# Fitting a nanobody to the helical surface of CbiX

The site on the cobalamin biosynthesis protein CbiX from Hydrogenophilus posed a mixed chemical problem. Its helices displayed acidic, basic and hydroxyl groups beside small nonpolar patches, so a binder had to cover the surface while compensating polar groups for the water they lost.

Target sequence: MTATNHTAPHPEPTPRRALVLFAHGARNPEWAEPLRYAQSVLSERLPDHTVTVAFLEFLSPTLTEAVMELAPTHSEIVIVPWFVAEGGHLQRDLPQLVNNLATRYPAVQFSCFPPIGTLEPVIRAIADAVVATLSAS

Starting nanobody: QVQLVESGGGLVQAGGTLKLSCAASGSISLFHYLAWYRQAPGKQRELVASISSRGYTYYADSVKGRFTISKDNAENTLYLRMNSLKPEDTAVYYCKALKYLAGSTEKYWGQGTQVTVSS

Predicted complex (target, then binder):
Amino acid sequence: MTATNHTAPHPEPTPRRALVLFAHGARNPEWAEPLRYAQSVLSERLPDHTVTVAFLEFLSPTLTEAVMELAPTHSEIVIVPWFVAEGGHLQRDLPQLVNNLATRYPAVQFSCFPPIGTLEPVIRAIADAVVATLSAS
Amino acid sequence: QVQLVESGGGLVQAGGTLKLSCAASGSISLFHYLAWYRQAPGKQRELVASISSRGYTYYADSVKGRFTISKDNAENTLYLRMNSLKPEDTAVYYCKALKYLAGSTEKYWGQGTQVTVSS
């Protein structure tokens, strides 16, 4: 969204930073609906970031495809693994994939969060949501 | 309970334009997620475009630049304007609305409207 209201615009620069919400995926696209809502909330709160969604399987884009689209126009890509916890293959495979992408796109600074389910505020929010759901019945 | 009714589908030649409407029987301003999905015969249903309660939009790559999603809260209507239509856009188009509540999720689907794009 541009910051100007004038009719004689200069092109707004593409944000230099991107945030990739990286999730498992499923064949049914409805699976991703909460993630796309989260994407919209983050985009509103972080107008200086491009916020996109990528998947391990079944839905497009994959992480590699998302990075390929972002890398030409962004100097920083932050990956947010949208998982409850680390599994064994996620512990090994995601760092390897990110390292391979960093080698392929050396002009881009990559970073990767821990899985969001391991962040203390998320754990607390999950507990609060469980309590609220029990009370709503 | 909210009902969603799609309209505006039909037969159109490739390169043409259609505007789909999804009329809601109640207020759409409270939904967190409004979207158009489509399903071609023998294919999985796919997300076409979505719009958040605050107006943030998403488009599938296959329609980006050609389709525009919008909503009118006063008329309780979701829209999809489809330009430069291709035969590959032939499908039944469904609108969907989601509202997240503290203990549940309200989900509503329309019955669908057919779009057929001839070469």

All structures and binding effects described here were computed, and only experiments could confirm them. Numbering is sequential along each chain rather than by an antibody scheme, and residues belong to the binder unless marked as the target's.

At the start, Lys96 in the CDR3 loop paired with target Glu30 and Glu33, while His32 in CDR1 and Tyr100 in CDR3 lay against target Tyr37. CDR2 followed the helix from target Arg36 to Glu44. Each step applied several edits to the best design so far.

1. Tyr33 to Phe, Ser52 to Arg and Tyr100 to Arg were, in brief, predicted to be far worse. Tyr33 in CDR1 had rested on target Glu33, Ser52 in CDR2 had grazed target Ser40, and Tyr100 had met target Tyr37. The variant could not be placed reliably, so crowding by the new arginines was only a possible cause. The starting design was kept.

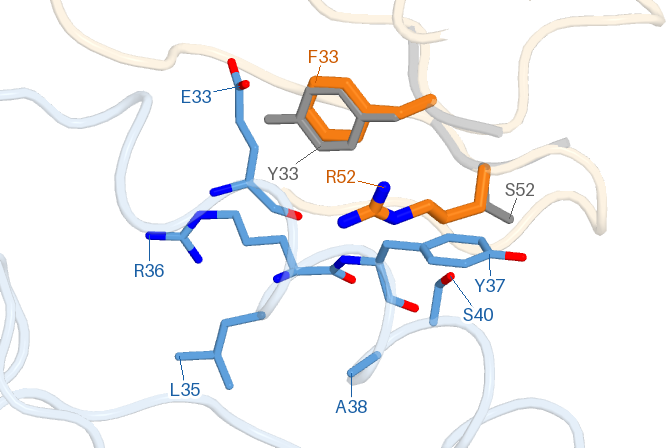
Ser52 to Arg and Tyr33 to Phe overlaid on the earlier pose near target Glu33, Arg36 and Ser40, with old side chains gray, new ones orange and target residues blue. Here and below, any dashes link polar atoms that lie close in one sampled model; the text goes by what most predictions agree on, which may be fewer bonds.

2. The predicted binding call for Tyr33 to Phe, Lys96 to Arg and Ala102 to Leu was a gain. Phe33 stayed against target Glu33 and also reached target Arg36. Arg96 kept the salt bridges to target Glu30 and Glu33, which its broad guanidinium group may have spanned more comfortably. In CDR3, position 102 traded a backbone hydrogen bond with target Thr133 for nonpolar contact with target Ala132. All three edits were carried forward.

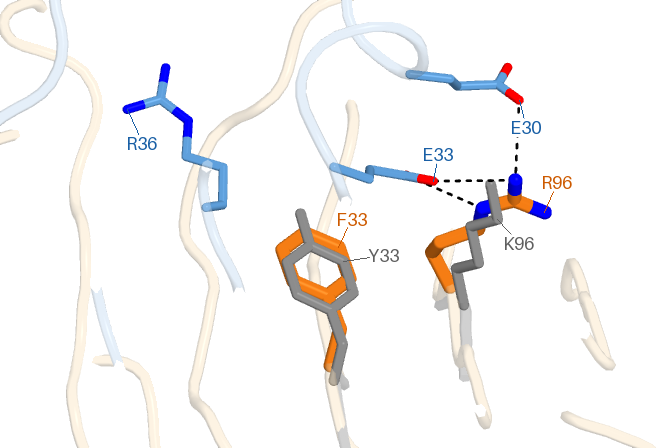
Lys96 to Arg and Tyr33 to Phe beside target Glu30, Glu33 and Arg36.

3. The modelled outcome of Ser52 to Gly, Gly55 to Ser and Tyr100 to Ser was a large loss. Ser52 and Gly55 had only brushed the target, whereas Tyr100 had leaned on target Tyr37. No dependable binding geometry emerged, perhaps because serine was too small to replace that ring, and the edits were dropped.

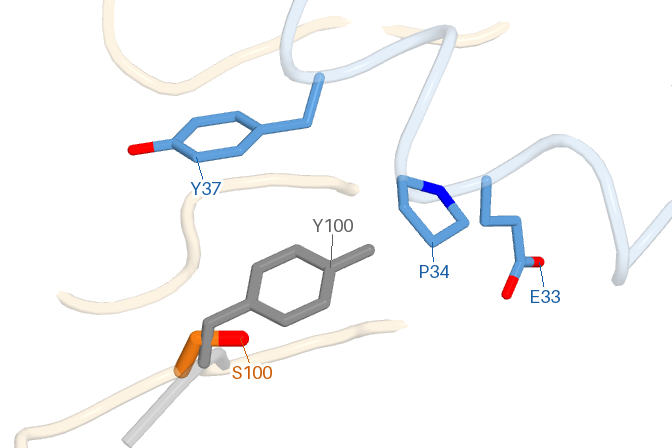
Tyr100 to Ser superimposed on the earlier pose, with target Glu33, Pro34 and Tyr37.

4. Summed up, Phe33 to Asn and Arg96 to Pro were computed to be much worse. The variant had no convincing placement and was discarded. Proline could not reproduce the salt bridges to target Glu30 and Glu33 and may have distorted the backbone, while asparagine offered less surface to target Glu33 and Arg36.

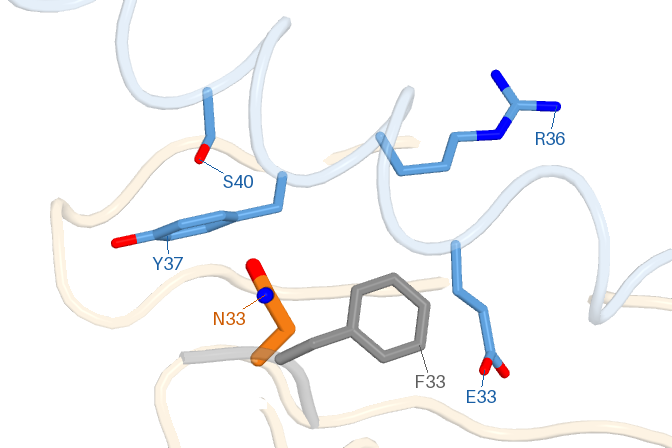
Phe33 to Asn overlaid on the earlier pose near target Glu33 and Arg36.

5. For His32 to Trp, Tyr56 to His and Tyr58 to Trp, the predicted call was a heavy loss. His32 had touched target Tyr37, and in CDR2, Tyr56 and Tyr58 had hydrogen-bonded to target Gln39 and Arg36, respectively. The bulky tryptophans may not have fitted, but the complex was too uncertain to show this. None of the edits was kept.

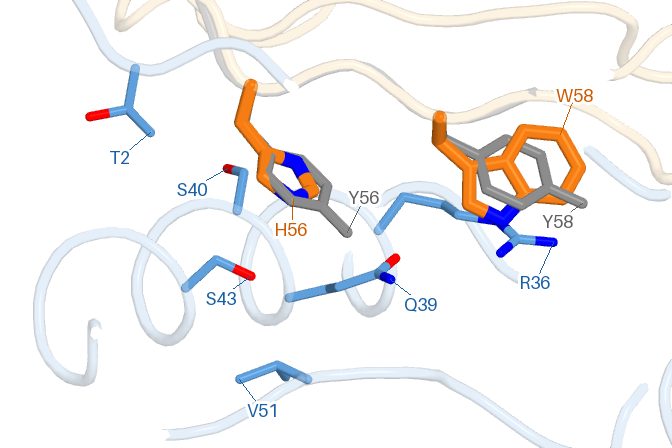
Tyr56 to His and Tyr58 to Trp set on the earlier pose by target Arg36, Gln39, Ser40 and Ser43.

6. The expected outcome of Tyr56 to Glu, Tyr59 to Phe and Gly103 to Thr was a steep drop in engagement. The variant lacked a trustworthy pose and was set aside. Tyr59 and Gly103 had made little or no contact, so suspicion fell on replacing Tyr56, whose ring had covered target Gln39, Ser40 and Ser43, with a carboxylate that is costly to bury.

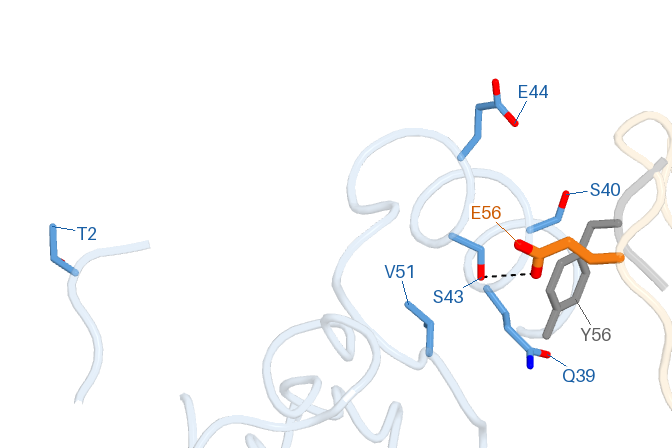
Tyr56 to Glu with target Gln39, Ser40, Ser43 and Glu44.

7. In a word, the prediction for Gly55 to Thr, Thr57 to Asp and Arg96 to Lys was worse. Lys96 still bridged target Glu30 and Glu33, but the binder's framework Tyr37 lost contact with target Pro29. Positions 55 and 57 also gave up faint contacts with target Thr2 and Thr4. Preserving the salt bridges was evidently not enough, and Arg96 remained.

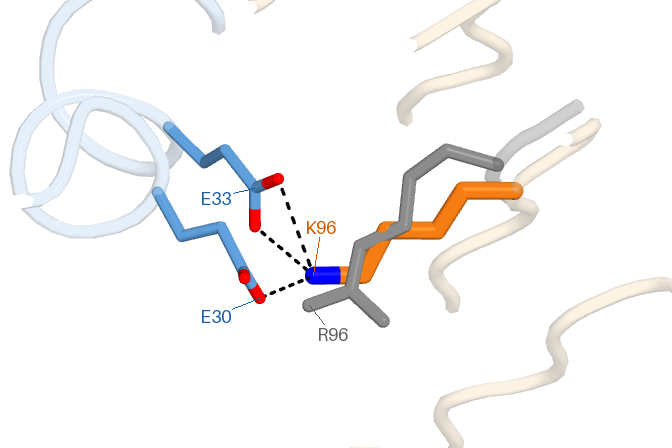
Arg96 to Lys facing target Glu30 and Glu33.

8. The computed binding call for Ser53 to Asn and Tyr100 to Met was a gain. Met100 took over the contact with target Tyr37, where a flexible nonpolar chain may have settled more easily than a ring, and Asn53 came just within reach of the same residue. Ser52 gained a hydrogen bond to target Ser40, although Phe33 left target Arg36. Both edits joined the best design so far.

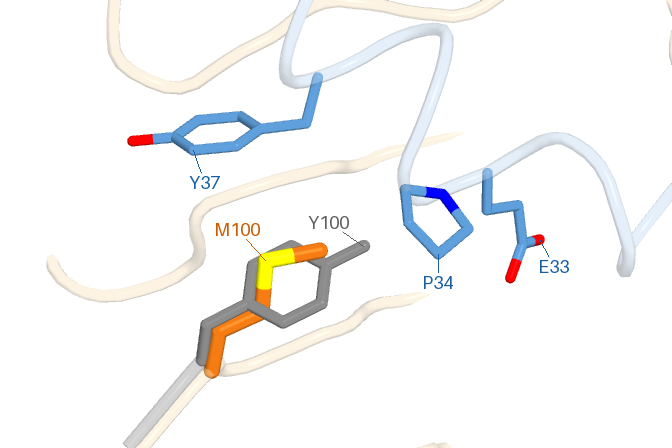
Tyr100 to Met beside target Glu33, Pro34 and Tyr37.

9. The outcome of Phe33 to Asn, Tyr58 to Asp and Met100 to Trp was a large predicted loss. These edits replaced side chains that had lain against target Glu33, Arg36 and Tyr37, respectively. With so much packing changed and no credible pose to inspect, the cause could not be assigned. The step 8 design stood.

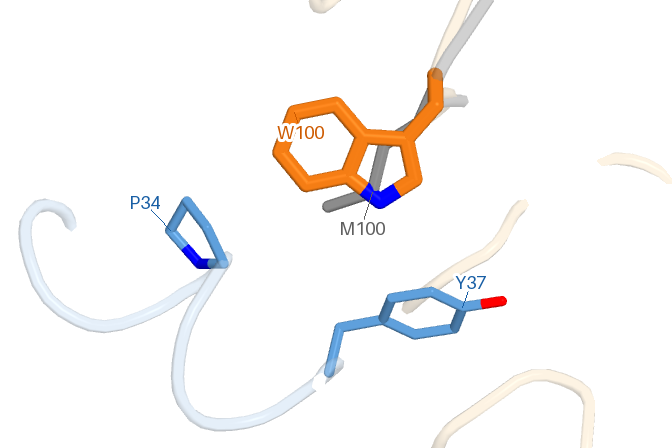
Met100 to Trp superimposed on the earlier pose near target Pro34 and Tyr37.

10. One word covered the prediction for Asn53 to Gly, Arg54 to Lys and Leu98 to Val: neutral. Lys54 still touched target Glu44 but lacked arginine's salt bridge to it and its contact with target Val41. The shorter Val98 scarcely reached target Glu33, and Ser52 lost its hydrogen bond. Phe33 regained target Arg36, which perhaps compensated in part. The edits were not adopted.

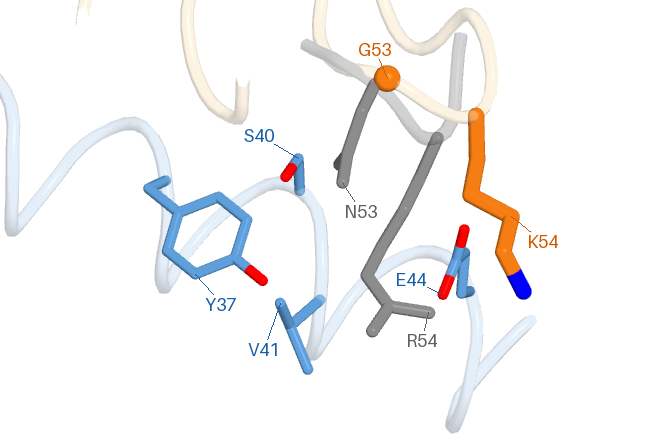
Arg54 to Lys and Asn53 to Gly along target Tyr37, Ser40, Val41 and Glu44.

11. The modelled call for Ser52 to Tyr, Tyr56 to Gln and Leu102 to Asn was a severe loss. No reliable complex was obtained, and the edits were dropped. Tyrosine may have been too large where Ser52 had bonded to target Ser40, and asparagine too polar where Leu102 had covered target Ala132 and Thr133. The share due to replacing Tyr56 was unclear.

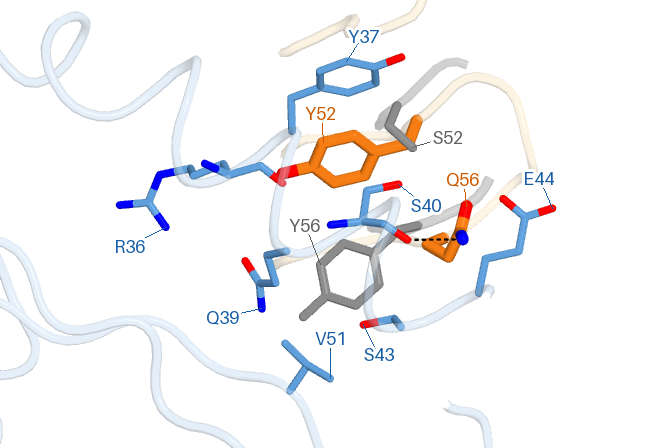
Tyr56 to Gln and Ser52 to Tyr near target Tyr37, Gln39, Ser40 and Ser43.

12. For Ser52 to Gly and Leu102 to Glu, the computed outcome was much poorer engagement. Gly52 had no hydroxyl to bond with target Ser40, and Glu102 only skimmed target Ala132 and Thr133, suggesting that a charge suited this patch less well than leucine. Renewed contact between Phe33 and target Arg36 did not rescue the variant, which was discarded.

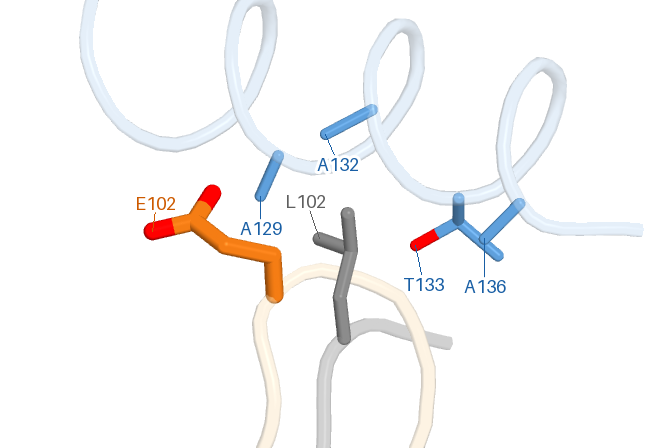
Leu102 to Glu opposite target Ala129, Ala132, Thr133 and Ala136.

13. Put briefly, Thr57 to Ile and Arg96 to Tyr were predicted to be far worse. Thr57 had held no lasting contact, so the likelier cause was removal of the positive charge paired with target Glu30 and Glu33. The variant could not be positioned with any certainty and was not kept.

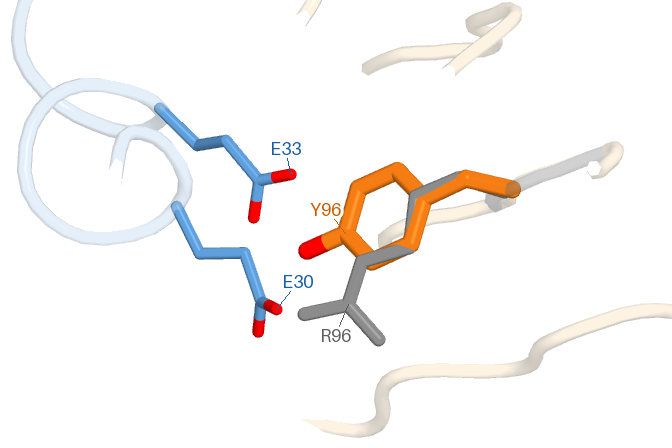
Arg96 to Tyr overlaid on the earlier pose by target Glu30 and Glu33.

14. The expected binding call for Arg54 to Lys, Gly55 to Leu and Arg96 to Lys was a large loss. Position 54 let go of target Val41 and Glu44, Leu55 found no partner, and Leu98 came away from target Glu33. Lys96 kept the salt bridges, Asn53 bonded to the backbone of target Ser40 and Phe33 reached target Arg36, but these apparently did not offset the losses. The step 8 design stayed.

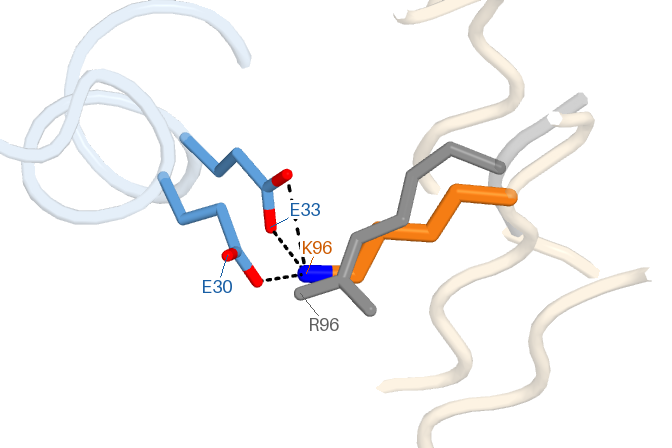
Arg96 to Lys alongside target Glu30 and Glu33.

15. The predicted outcome of Ser50 to Trp and Arg96 to Met was a sharp decline. Methionine offered length but no charge for target Glu30 and Glu33, while tryptophan added bulk at a CDR2 position that had made no steady contact. Either could have explained the absence of a convincing pose, and both were dropped.

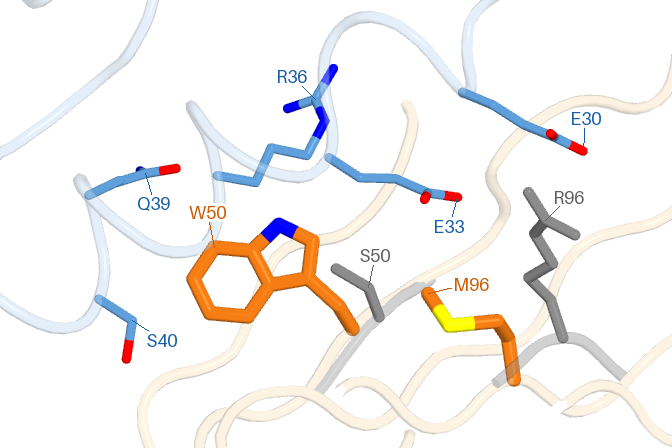
Arg96 to Met and Ser50 to Trp with target Glu30, Glu33, Arg36 and Ser40.

16. In a word, Phe33 to Tyr and Tyr56 to Gln were modelled as neutral. Tyr33 touched target Arg36 as well as Glu33, while Gln56 retained target Ser40 and Ser43 but lost the hydrogen bond and packing with target Gln39. Neither edit was kept, but the tolerance of Gln56 here suggested that its companions had done most of the damage in step 11.

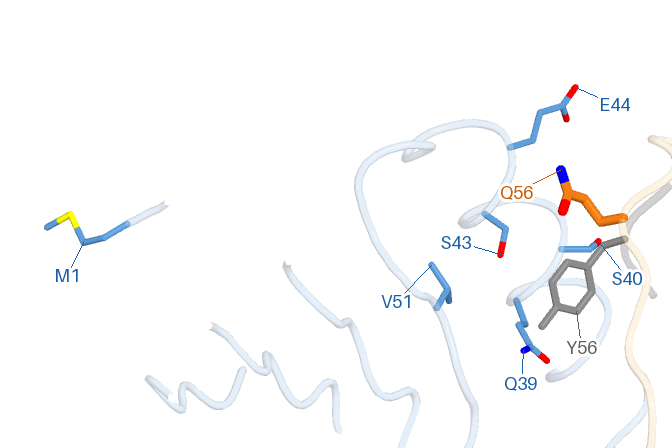
Tyr56 to Gln beside target Gln39, Ser40 and Ser43.

17. The predicted binding call for Arg54 to Leu, Gly55 to Asp and Tyr56 to His was a gain. Leu54 kept the packing against target Val41 and Glu44 without the salt bridge. His56 stayed on target Ser40 and Ser43 but moved its hydrogen bond from target Gln39 to Glu44, perhaps replacing arginine as that acid's partner. Asp55 made no steady contact, and framework Gln44 newly met target Arg27 and bonded to its backbone. All three edits were kept, and the fit of His56 cast suspicion on the tryptophans of step 5.

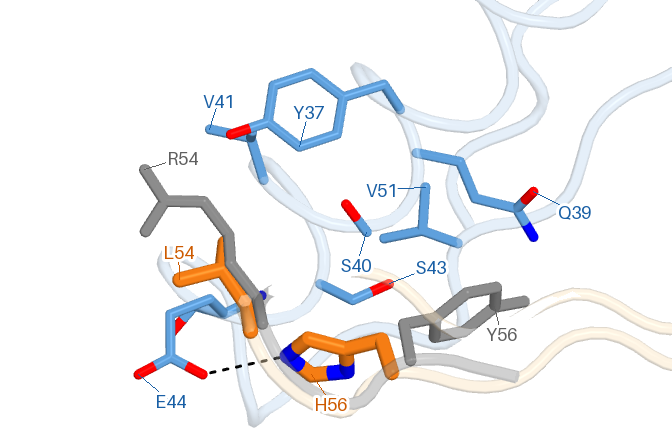
Tyr56 to His and Arg54 to Leu along target Ser40, Val41, Ser43 and Glu44.

The step 17 design was the best overall, with a confidently modelled interface and far better predicted binding than the start. It carried Phe33, Arg96 and Leu102 from step 2, Asn53 and Met100 from step 8, and Leu54, Asp55 and His56 from step 17.

Final sequence: QVQLVESGGGLVQAGGTLKLSCAASGSISLFHFLAWYRQAPGKQRELVASISNLDHTYYADSVKGRFTISKDNAENTLYLRMNSLKPEDTAVYYCRALKMLLGSTEKYWGQGTQVTVSS

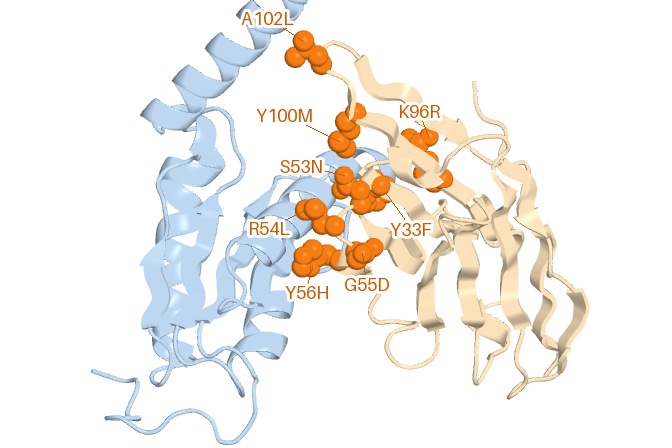
The whole final complex, with the target pale blue, the binder pale orange and side chains that differ from the start as orange spheres.

Because no edit was tested alone, the target's preferences remained inferences. The predictions favored a positive charge at position 96, preferably arginine, facing target Glu30 and Glu33, with Phe33, Leu98 and framework Tyr37 and Trp109 packed around those acids. They favored His32 and Met100 against target Tyr37, Leu47 and Tyr58 against target Arg36, and a nonpolar Leu102 over target Ala132 and Thr133. In CDR2 they favored a small hydroxyl at 52 for target Ser40, a side chain at 54 that reached target Val41, and a hydrogen-bonding ring at 56. The choices to avoid, each seen only in designs predicted to bind far worse, were an uncharged residue at 96, replacement of Ser52 or Tyr58, asparagine at 33, arginine, serine or tryptophan at 100, and a polar or acidic side chain at 102.